Changing a minibinder at the surface of a phage coil-containing protein

The starting design was a 91-residue minibinder that rested its third and fourth helices against the target, a coil-containing protein from an unclassified Caudoviricetes virus (possibly one domain of it). None of these binders was made or tested, and every structure and effect on binding described here is a computed prediction.

Target sequence: MLIYDKHRYNCAHHAIRRINELVGCDIHWSDGDEWQVEFVRTLRETFTPSKTPVDNCLVVMTDQLGAFHLGVYRNYMVEHNYVDNVILSDLGTIKEEFKRVRYYEYKNKAV

Starting design: MKSYRELLTSVARKLIEVAKSFAGDEEVKSIVEEYQKLLDSVDYKSDDDQFEVMEQMVEEVLKLSLKSSPSPESEVLDIFFDFYDEFSEDN

Predicted complex (target, then binder):
Amino acid sequence: MLIYDKHRYNCAHHAIRRINELVGCDIHWSDGDEWQVEFVRTLRETFTPSKTPVDNCLVVMTDQLGAFHLGVYRNYMVEHNYVDNVILSDLGTIKEEFKRVRYYEYKNKAV
Amino acid sequence: MKSYRELLTSVARKLIEVAKSFAGDEEVKSIVEEYQKLLDSVDYKSDDDQFEVMEQMVEEVLKLSLKSSPSPESEVLDIFFDFYDEFSEDN
């Protein structure tokens, strides 16, 4: 069954598109399997881990089966494409559904 | 507080175990040899260069895993996330 891989692909591409819109960057991941390598490079080059959520940060969630799901944090909610629907979930709901939640803040801050 | 070599050694061991789950013996041997060379040099590298070593280790196994069916790419990415999180706390 490939539902699992499809969900990760769909949520990841939604998340990065929303990040581009919200912070004005131009990050693109390929549609092929290589997007995971591009994701690693994106996190190294463009994002910094954060212990707490900040608006417009990338949210990396790990489900009970060990797969990741991606979303964007804004206004106390996580926006994510979950099973073909973009929904807003509060952090309490997210932390109940996912066994691990990580935050990555966009690095390119003008002073 | 761990040295970067200790952190990278932990990452290397985890990545080798994932590679063993899907790759052939020659591919795993090549990974082990490459990782040993990278680890032998790490104490002489800057912090940025040490982080780049981790990225190289992750990317190598990640690229190999994407050719496999079933692919363990989620396990590889989880190793990267844990290291990057810990690396950034020490900086």

The binder's third helix lay along a helical stretch of the target, from Asp33 to Arg44. Its fourth helix ran from the target's Arg8, across a nonpolar patch around Val40, Leu43 and Phe68, to Pro49 and Lys51, with its aspartates facing the target's Arg100 and Arg102. Each mutant was built from the working design, the best one found up to that point, and compared with it.

The first mutant combined Phe80 to Asn with Glu89 to Asp. Phe80 had rested against the target's Val40 and Leu43, and Glu89 against its Lys51. The pair was predicted to be severely damaging, and the mutant could not be placed reliably on the target. Putting a small polar amide against nonpolar side chains was the likelier cause, though the mutations were not separated.

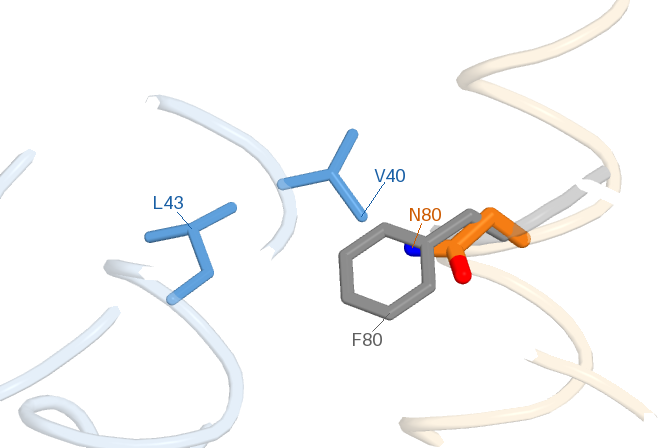
Phe80 to Asn beside the target's Val40 and Leu43, with the old side chain in gray, the new one in orange and target residues in blue. Throughout, dashed lines are the polar contacts of just the one model drawn; the text goes by what most predictions agree on, which may be fewer bonds.

Glu59 to Val came together with Leu66 to Ile. Glu59 had touched the target's Val37 and formed a salt bridge with Arg41, while Leu66 had touched Asp33. These mutations were predicted to be tolerated, with little change, and were not kept. Val59 retained only Val37, and Ile66 added Gln36. The binder's Glu55 took over the bridge to Arg41, which may have offset the loss.

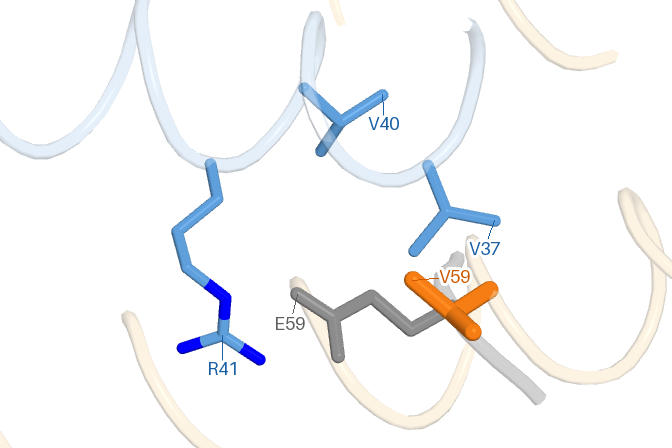
Glu59 to Val, shown with the target's Val37, Val40 and Arg41.

Gln56 to Asp altered a third-helix residue that had no consistent contact with the target. Predicted binding stayed about the same. The aspartate found no steady partner either, and the working design kept its glutamine.

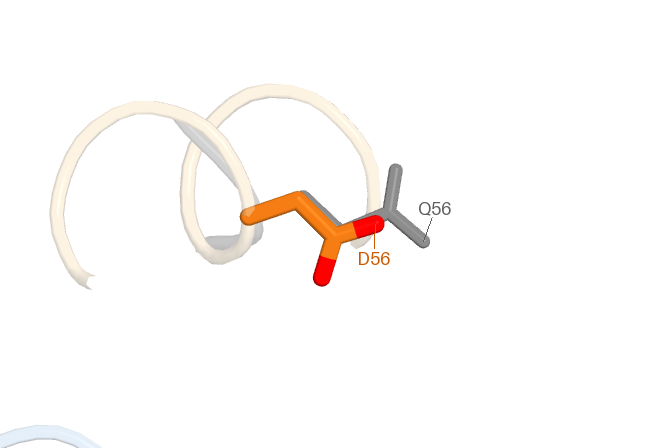
Gln56 to Asp, with no target residue near enough to be drawn.

Asp82, which formed salt bridges with the target's Arg100 and Arg102, was changed to Ser. This was predicted to weaken binding. The serine only grazed Arg102, and a short, neutral side chain probably could not replace a negative charge between neighboring arginines.

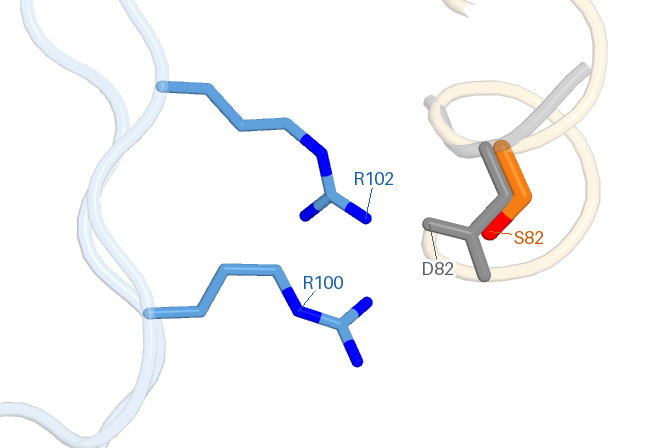
Asp82 to Ser next to the target's Arg100 and Arg102.

Leu62 to Trp enlarged a side chain that lay against the target's Gln36 and Val37. The mutant was a poorer predicted binder. Its position on the target was uncertain, so no new contacts could be assigned, but the indole ring may have been the wrong shape for the space between the helices.

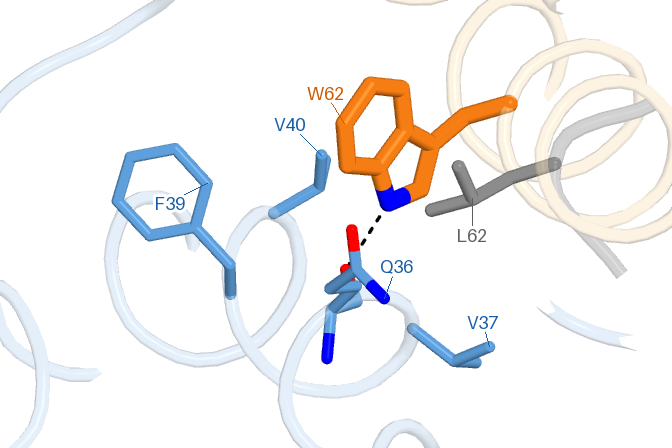
Leu62 to Trp among the target's Gln36, Val37, Phe39 and Val40.

Phe81 sat among the target's Phe39, Leu43, Val60, Phe68 and Arg102, and the next mutant changed it to Arg. Binding was predicted to weaken sharply, with no dependable bound arrangement. The mutation presumably removed a well-fitting ring from a largely nonpolar pocket, while also bringing a positive charge toward Arg102.

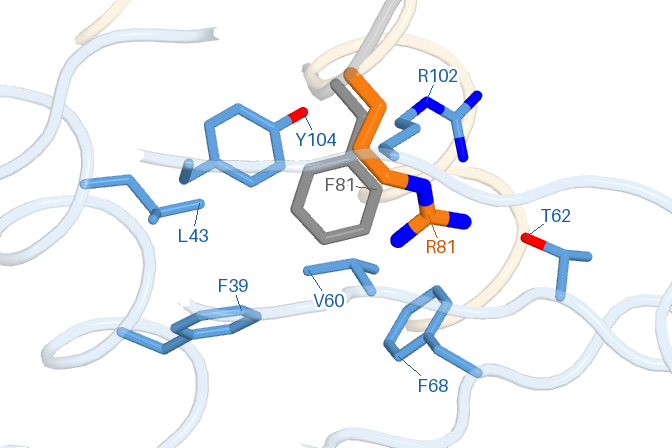
Phe81 to Arg, laid onto the earlier design's pose, with target residues including Phe39, Leu43, Val60, Phe68 and Arg102.

Leu62 to Ile was paired with Glu89 to Pro, at positions that had touched the target's Gln36 and Val37, and its Lys51, respectively. Together they were predicted to be damaging, and the modelled complex was unreliable. Isoleucine branches closer to the backbone than leucine, and proline can disturb a helix, so either could have contributed.

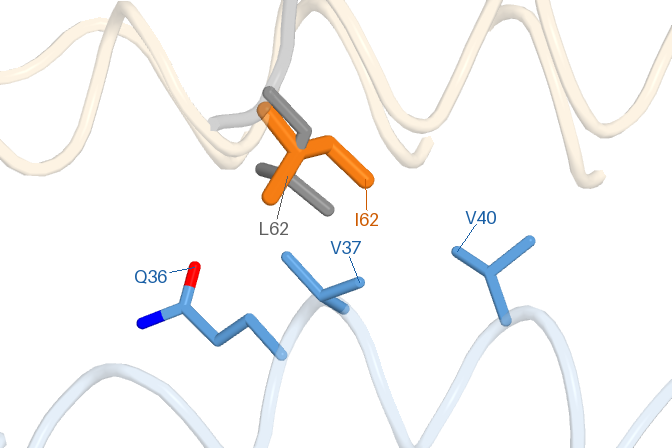
Leu62 to Ile facing the target's Gln36, Val37 and Val40.

Another mutant carried both Phe80 to Leu and Phe81 to Met. The first ring had covered the target's Val40 and Leu43, and the second had occupied the pocket between Phe39 and Phe68. The result was a far poorer predicted binder, with no trustworthy placement. Both replacements were hydrophobic, suggesting that at least one position also needed the size or flatness of a ring.

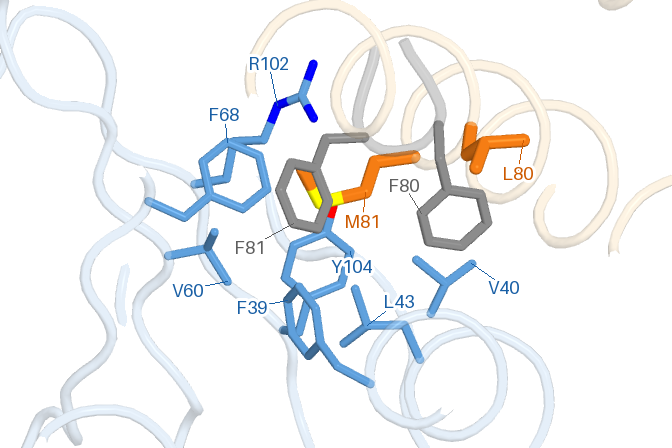
Phe80 to Leu and Phe81 to Met, with target residues including Phe39, Val40, Leu43, Val60 and Phe68.

Phe81 to Ser put a small hydroxyl side chain in place of the ring that met the target's Phe39, Leu43, Val60, Phe68 and Arg102. It was predicted to be highly damaging, and the binding mode was again unresolved. Since serine adds no charge, losing the ring's fit in the pocket seemed sufficient to explain the decline.

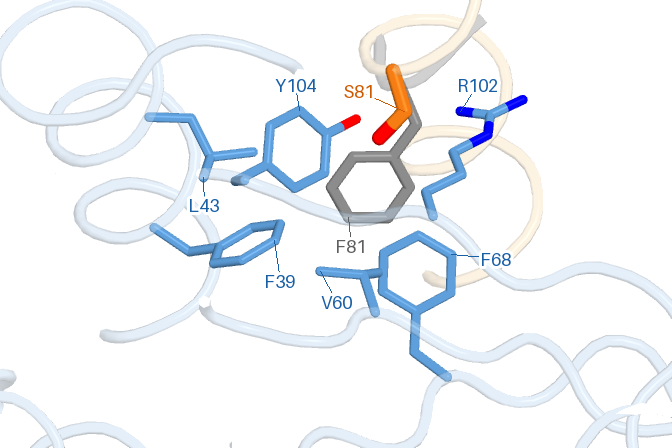
Phe81 to Ser, shown with the target's Phe39, Leu43, Val60, Phe68, Arg102 and Tyr104.

Leu62 to Val shortened the side chain beside the target's Gln36 and Val37. The mutation was predicted to weaken binding and left the binder's placement in doubt. With both a larger and a smaller residue faring worse, this site appeared to favor the particular shape of leucine.

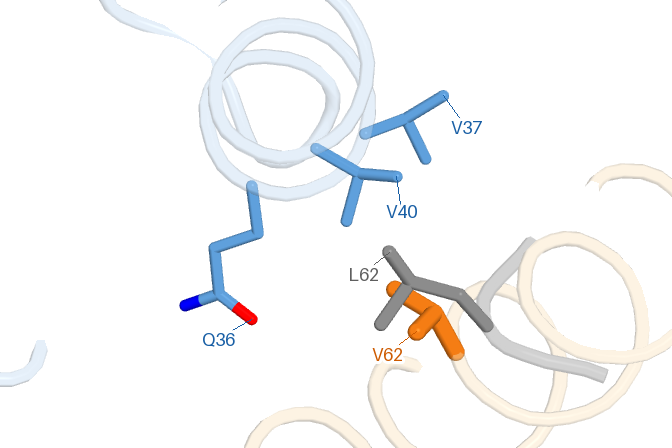
Leu62 to Val near the target's Gln36, Val37 and Val40.

Glu52 to Asp and Ser74 to Asn were introduced together. Glu52 had no stable contact with the target, whereas Ser74 hydrogen-bonded to its Arg8 and touched its Phe68. The mutant was a better predicted binder and became the working design. Asp52 formed a salt bridge with Arg44, and Asn74 kept the serine's contacts while reaching the target's Gly66. The binder's Glu89 also gained a salt bridge with Lys51. Either mutation could plausibly have helped, and neither was tried alone.

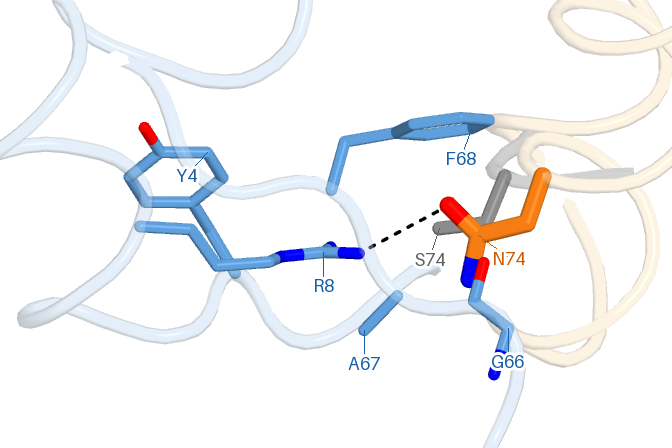
Ser74 to Asn with the target's Tyr4, Arg8, Gly66, Ala67 and Phe68.

In this new background, the binder's Phe51, which leaned on the target's Arg44, was changed to Leu. The mutation was predicted to be advantageous and was carried forward. Leu51 leaned on the same arginine, so the contacts did not explain the gain.

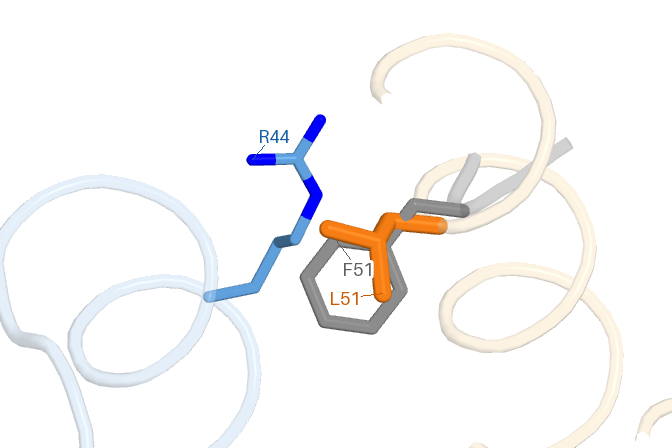
Phe51 to Leu against the target's Arg44.

Leu62 to Ile was then tried by itself, again replacing the leucine next to the target's Gln36 and Val37. It was predicted to weaken binding greatly. Ile62 kept Val37 but lost Gln36, and a new bridge from the binder's Glu55 to Arg44 did not make up the difference. Because the two residues are isomers, the likely issue was shape rather than size or hydrophobicity.

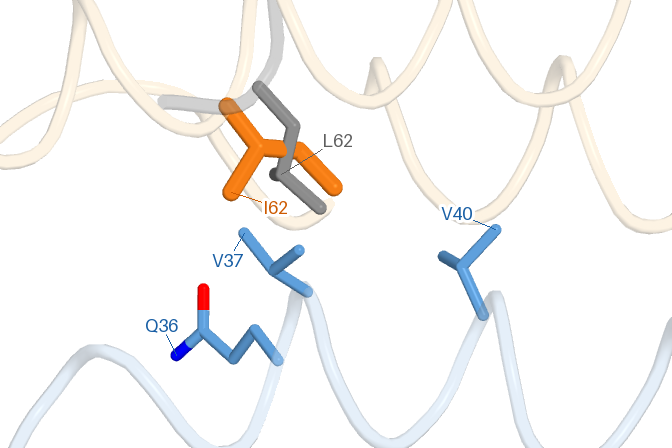
Leu62 to Ile alongside the target's Gln36, Val37 and Val40.

The next mutant joined Ser68 to Ile with Asn74 to Trp. The binder's Ser68 lay in a loop without lasting target contact, while Asn74 hydrogen-bonded to the target's Arg8 and touched its Gly66 and Phe68. The combination was predicted to be damaging. Ile68 remained uninvolved, and Trp74 spread over Gly66, Ala67 and Phe68 but lost the hydrogen bond. That bond may have been worth more than the added surface, although the loop mutation and shifts along the third helix could also have mattered.

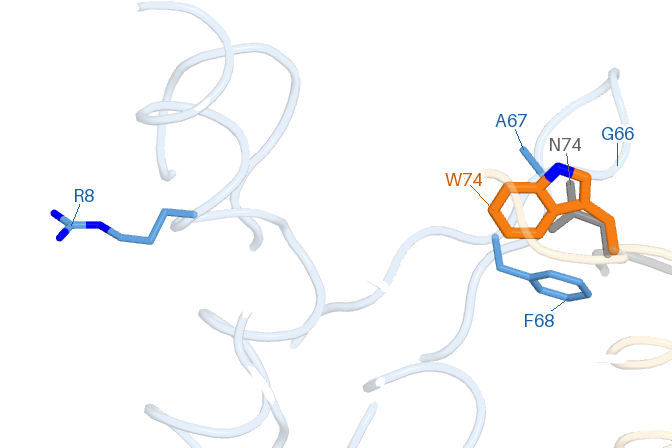
Asn74 to Trp beside the target's Arg8, Gly66, Ala67 and Phe68.

Glu55 was changed to Leu. In the working design, this glutamate formed a salt bridge with the target's Arg41 and touched Arg44, but also lay near the like-charged Glu45. The mutation was predicted to strengthen binding, and the mutant became the working design. Leu55 nestled against Val40, Arg41 and Arg44, and the binder's Leu62 now reached Val40 too. Arginine has a nonpolar stem, so a well-fitted leucine probably gained more from packing and relief of repulsion than it gave up with the salt bridge.

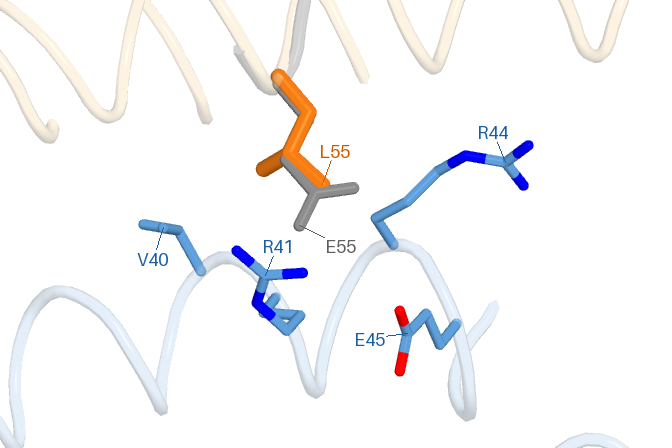
Glu55 to Leu among the target's Val40, Arg41, Arg44 and Glu45.

Phe80 to Tyr added a hydroxyl to the ring that lay on the target's Val40 and Leu43. The mutant was a much poorer predicted binder. Tyr80 hydrogen-bonded to the backbone of Val40 but lost Leu43, while the binder's Asp78 lost its bridge to Arg102 and Tyr84 its bond to the Phe47 backbone. Accommodating a polar group at this nonpolar spot may have cost more than the new bond returned.

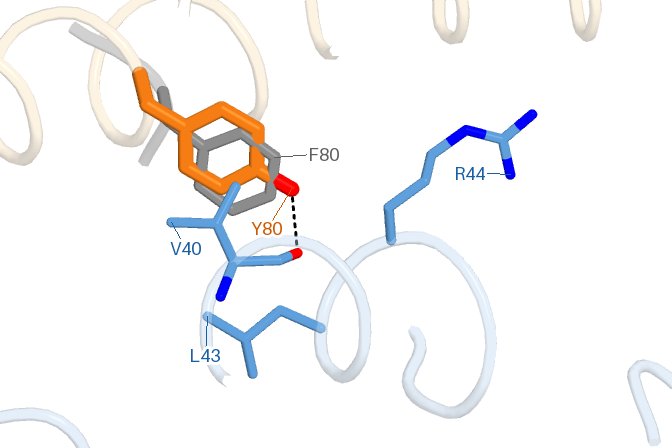
Phe80 to Tyr with the target's Val40, Leu43 and Arg44.

Phe80 to Tyr was also combined with Asp78 to Glu. Besides the ring's contacts with the target's Val40 and Leu43, this involved an aspartate that touched Phe68 and bridged to Arg102. A large weakening of binding was predicted. Glu78 kept the aspartate's partners, and Tyr80 held both of the ring's while bonding to the backbone of Val40 and Arg44. The binder's Leu62 lost Val40. The contacts explained little, but tyrosine's result alone suggested that the hydroxyl was again the problem.

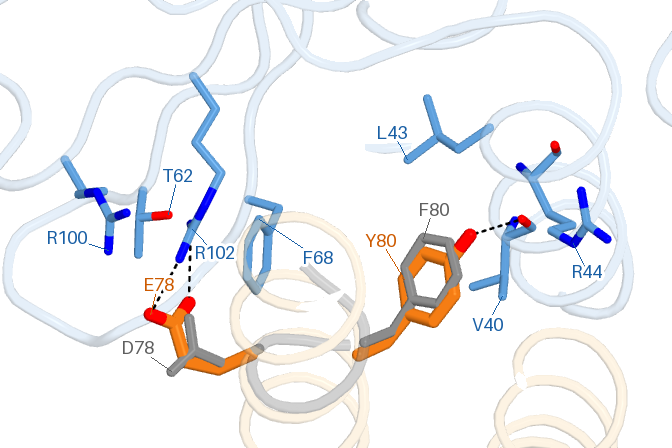
Asp78 to Glu and Phe80 to Tyr, with target residues including Val40, Leu43, Arg44, Phe68 and Arg102.

Gln56 to Asp was revisited in the current working design, where the glutamine still had no regular target partner. This time it was predicted to be damaging. Asp56 just brushed the target's Arg41, and the binder's Leu62 lost Val40, which hinted at a small shift of the helix. A mutation tolerated in one background need not be tolerated in another.

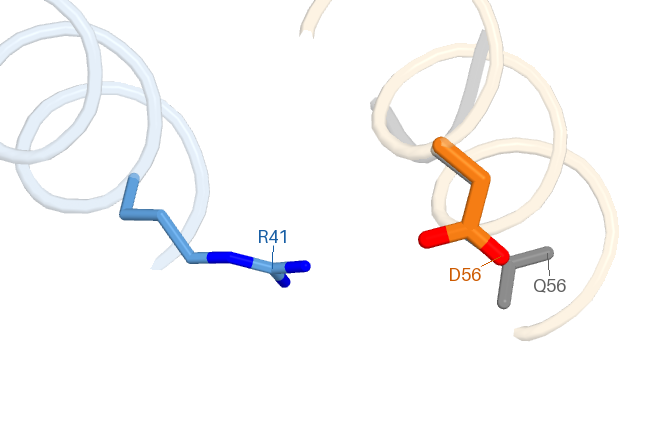
Gln56 to Asp near the target's Arg41.

Leu55 to Trp placed a bulkier residue where leucine met the target's Val40, Arg41 and Arg44. It was predicted to weaken binding substantially. Trp55 retained only Arg44, the binder's Asp48 and Leu51 lost their salt bridge and packing with that arginine, respectively, and Leu62 lost Val40. The ring was probably too large to sit there without displacing its neighbors.

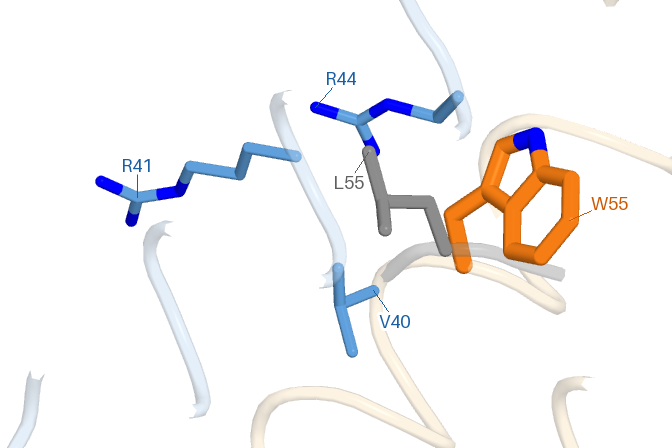
Leu55 to Trp beside the target's Val40, Arg41 and Arg44.

The best design overall therefore carried Phe51 to Leu, Glu52 to Asp, Glu55 to Leu and Ser74 to Asn. It was a far better predicted binder than the starting design, and its interface was modelled with confidence.

Final design: MKSYRELLTSVARKLIEVAKSFAGDEEVKSIVEEYQKLLDSVDYKSDDDQLDVMLQMVEEVLKLSLKSSPSPENEVLDIFFDFYDEFSEDN

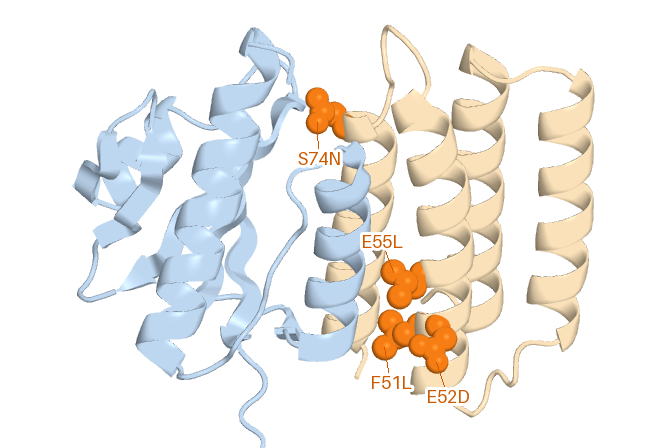
The whole final complex, with the target in pale blue, the binder in pale orange and the side chains that differ from the start as orange spheres.

For this target, the predictions favored a closely fitted nonpolar center. That meant phenylalanine at binder position 80, over the target's Val40 and Leu43, and at 81, in the pocket lined by Phe39, Leu43, Val60 and Phe68. Along the third helix they favored leucine at 62, against the target's Gln36, Val37 and Val40, at 55, between Val40 and the nearby arginines, and at 51, beside Arg44.

Around that center, they favored acidic and polar partners for the target's arginines. Asp82 supplied a useful charge toward Arg100 and Arg102, while Asp52 facing Arg44 and Asn74 facing Arg8 were supported as a pair. The binder's Tyr84 and Asp85 also made close contacts but were never varied. The changes to avoid, by these predictions, were a hydroxyl on the ring at 80, a small or charged residue at 81, isoleucine or valine at 62, tryptophan at 55 or 62, loss of the charge at 82, and aspartate at 56 in the improved design.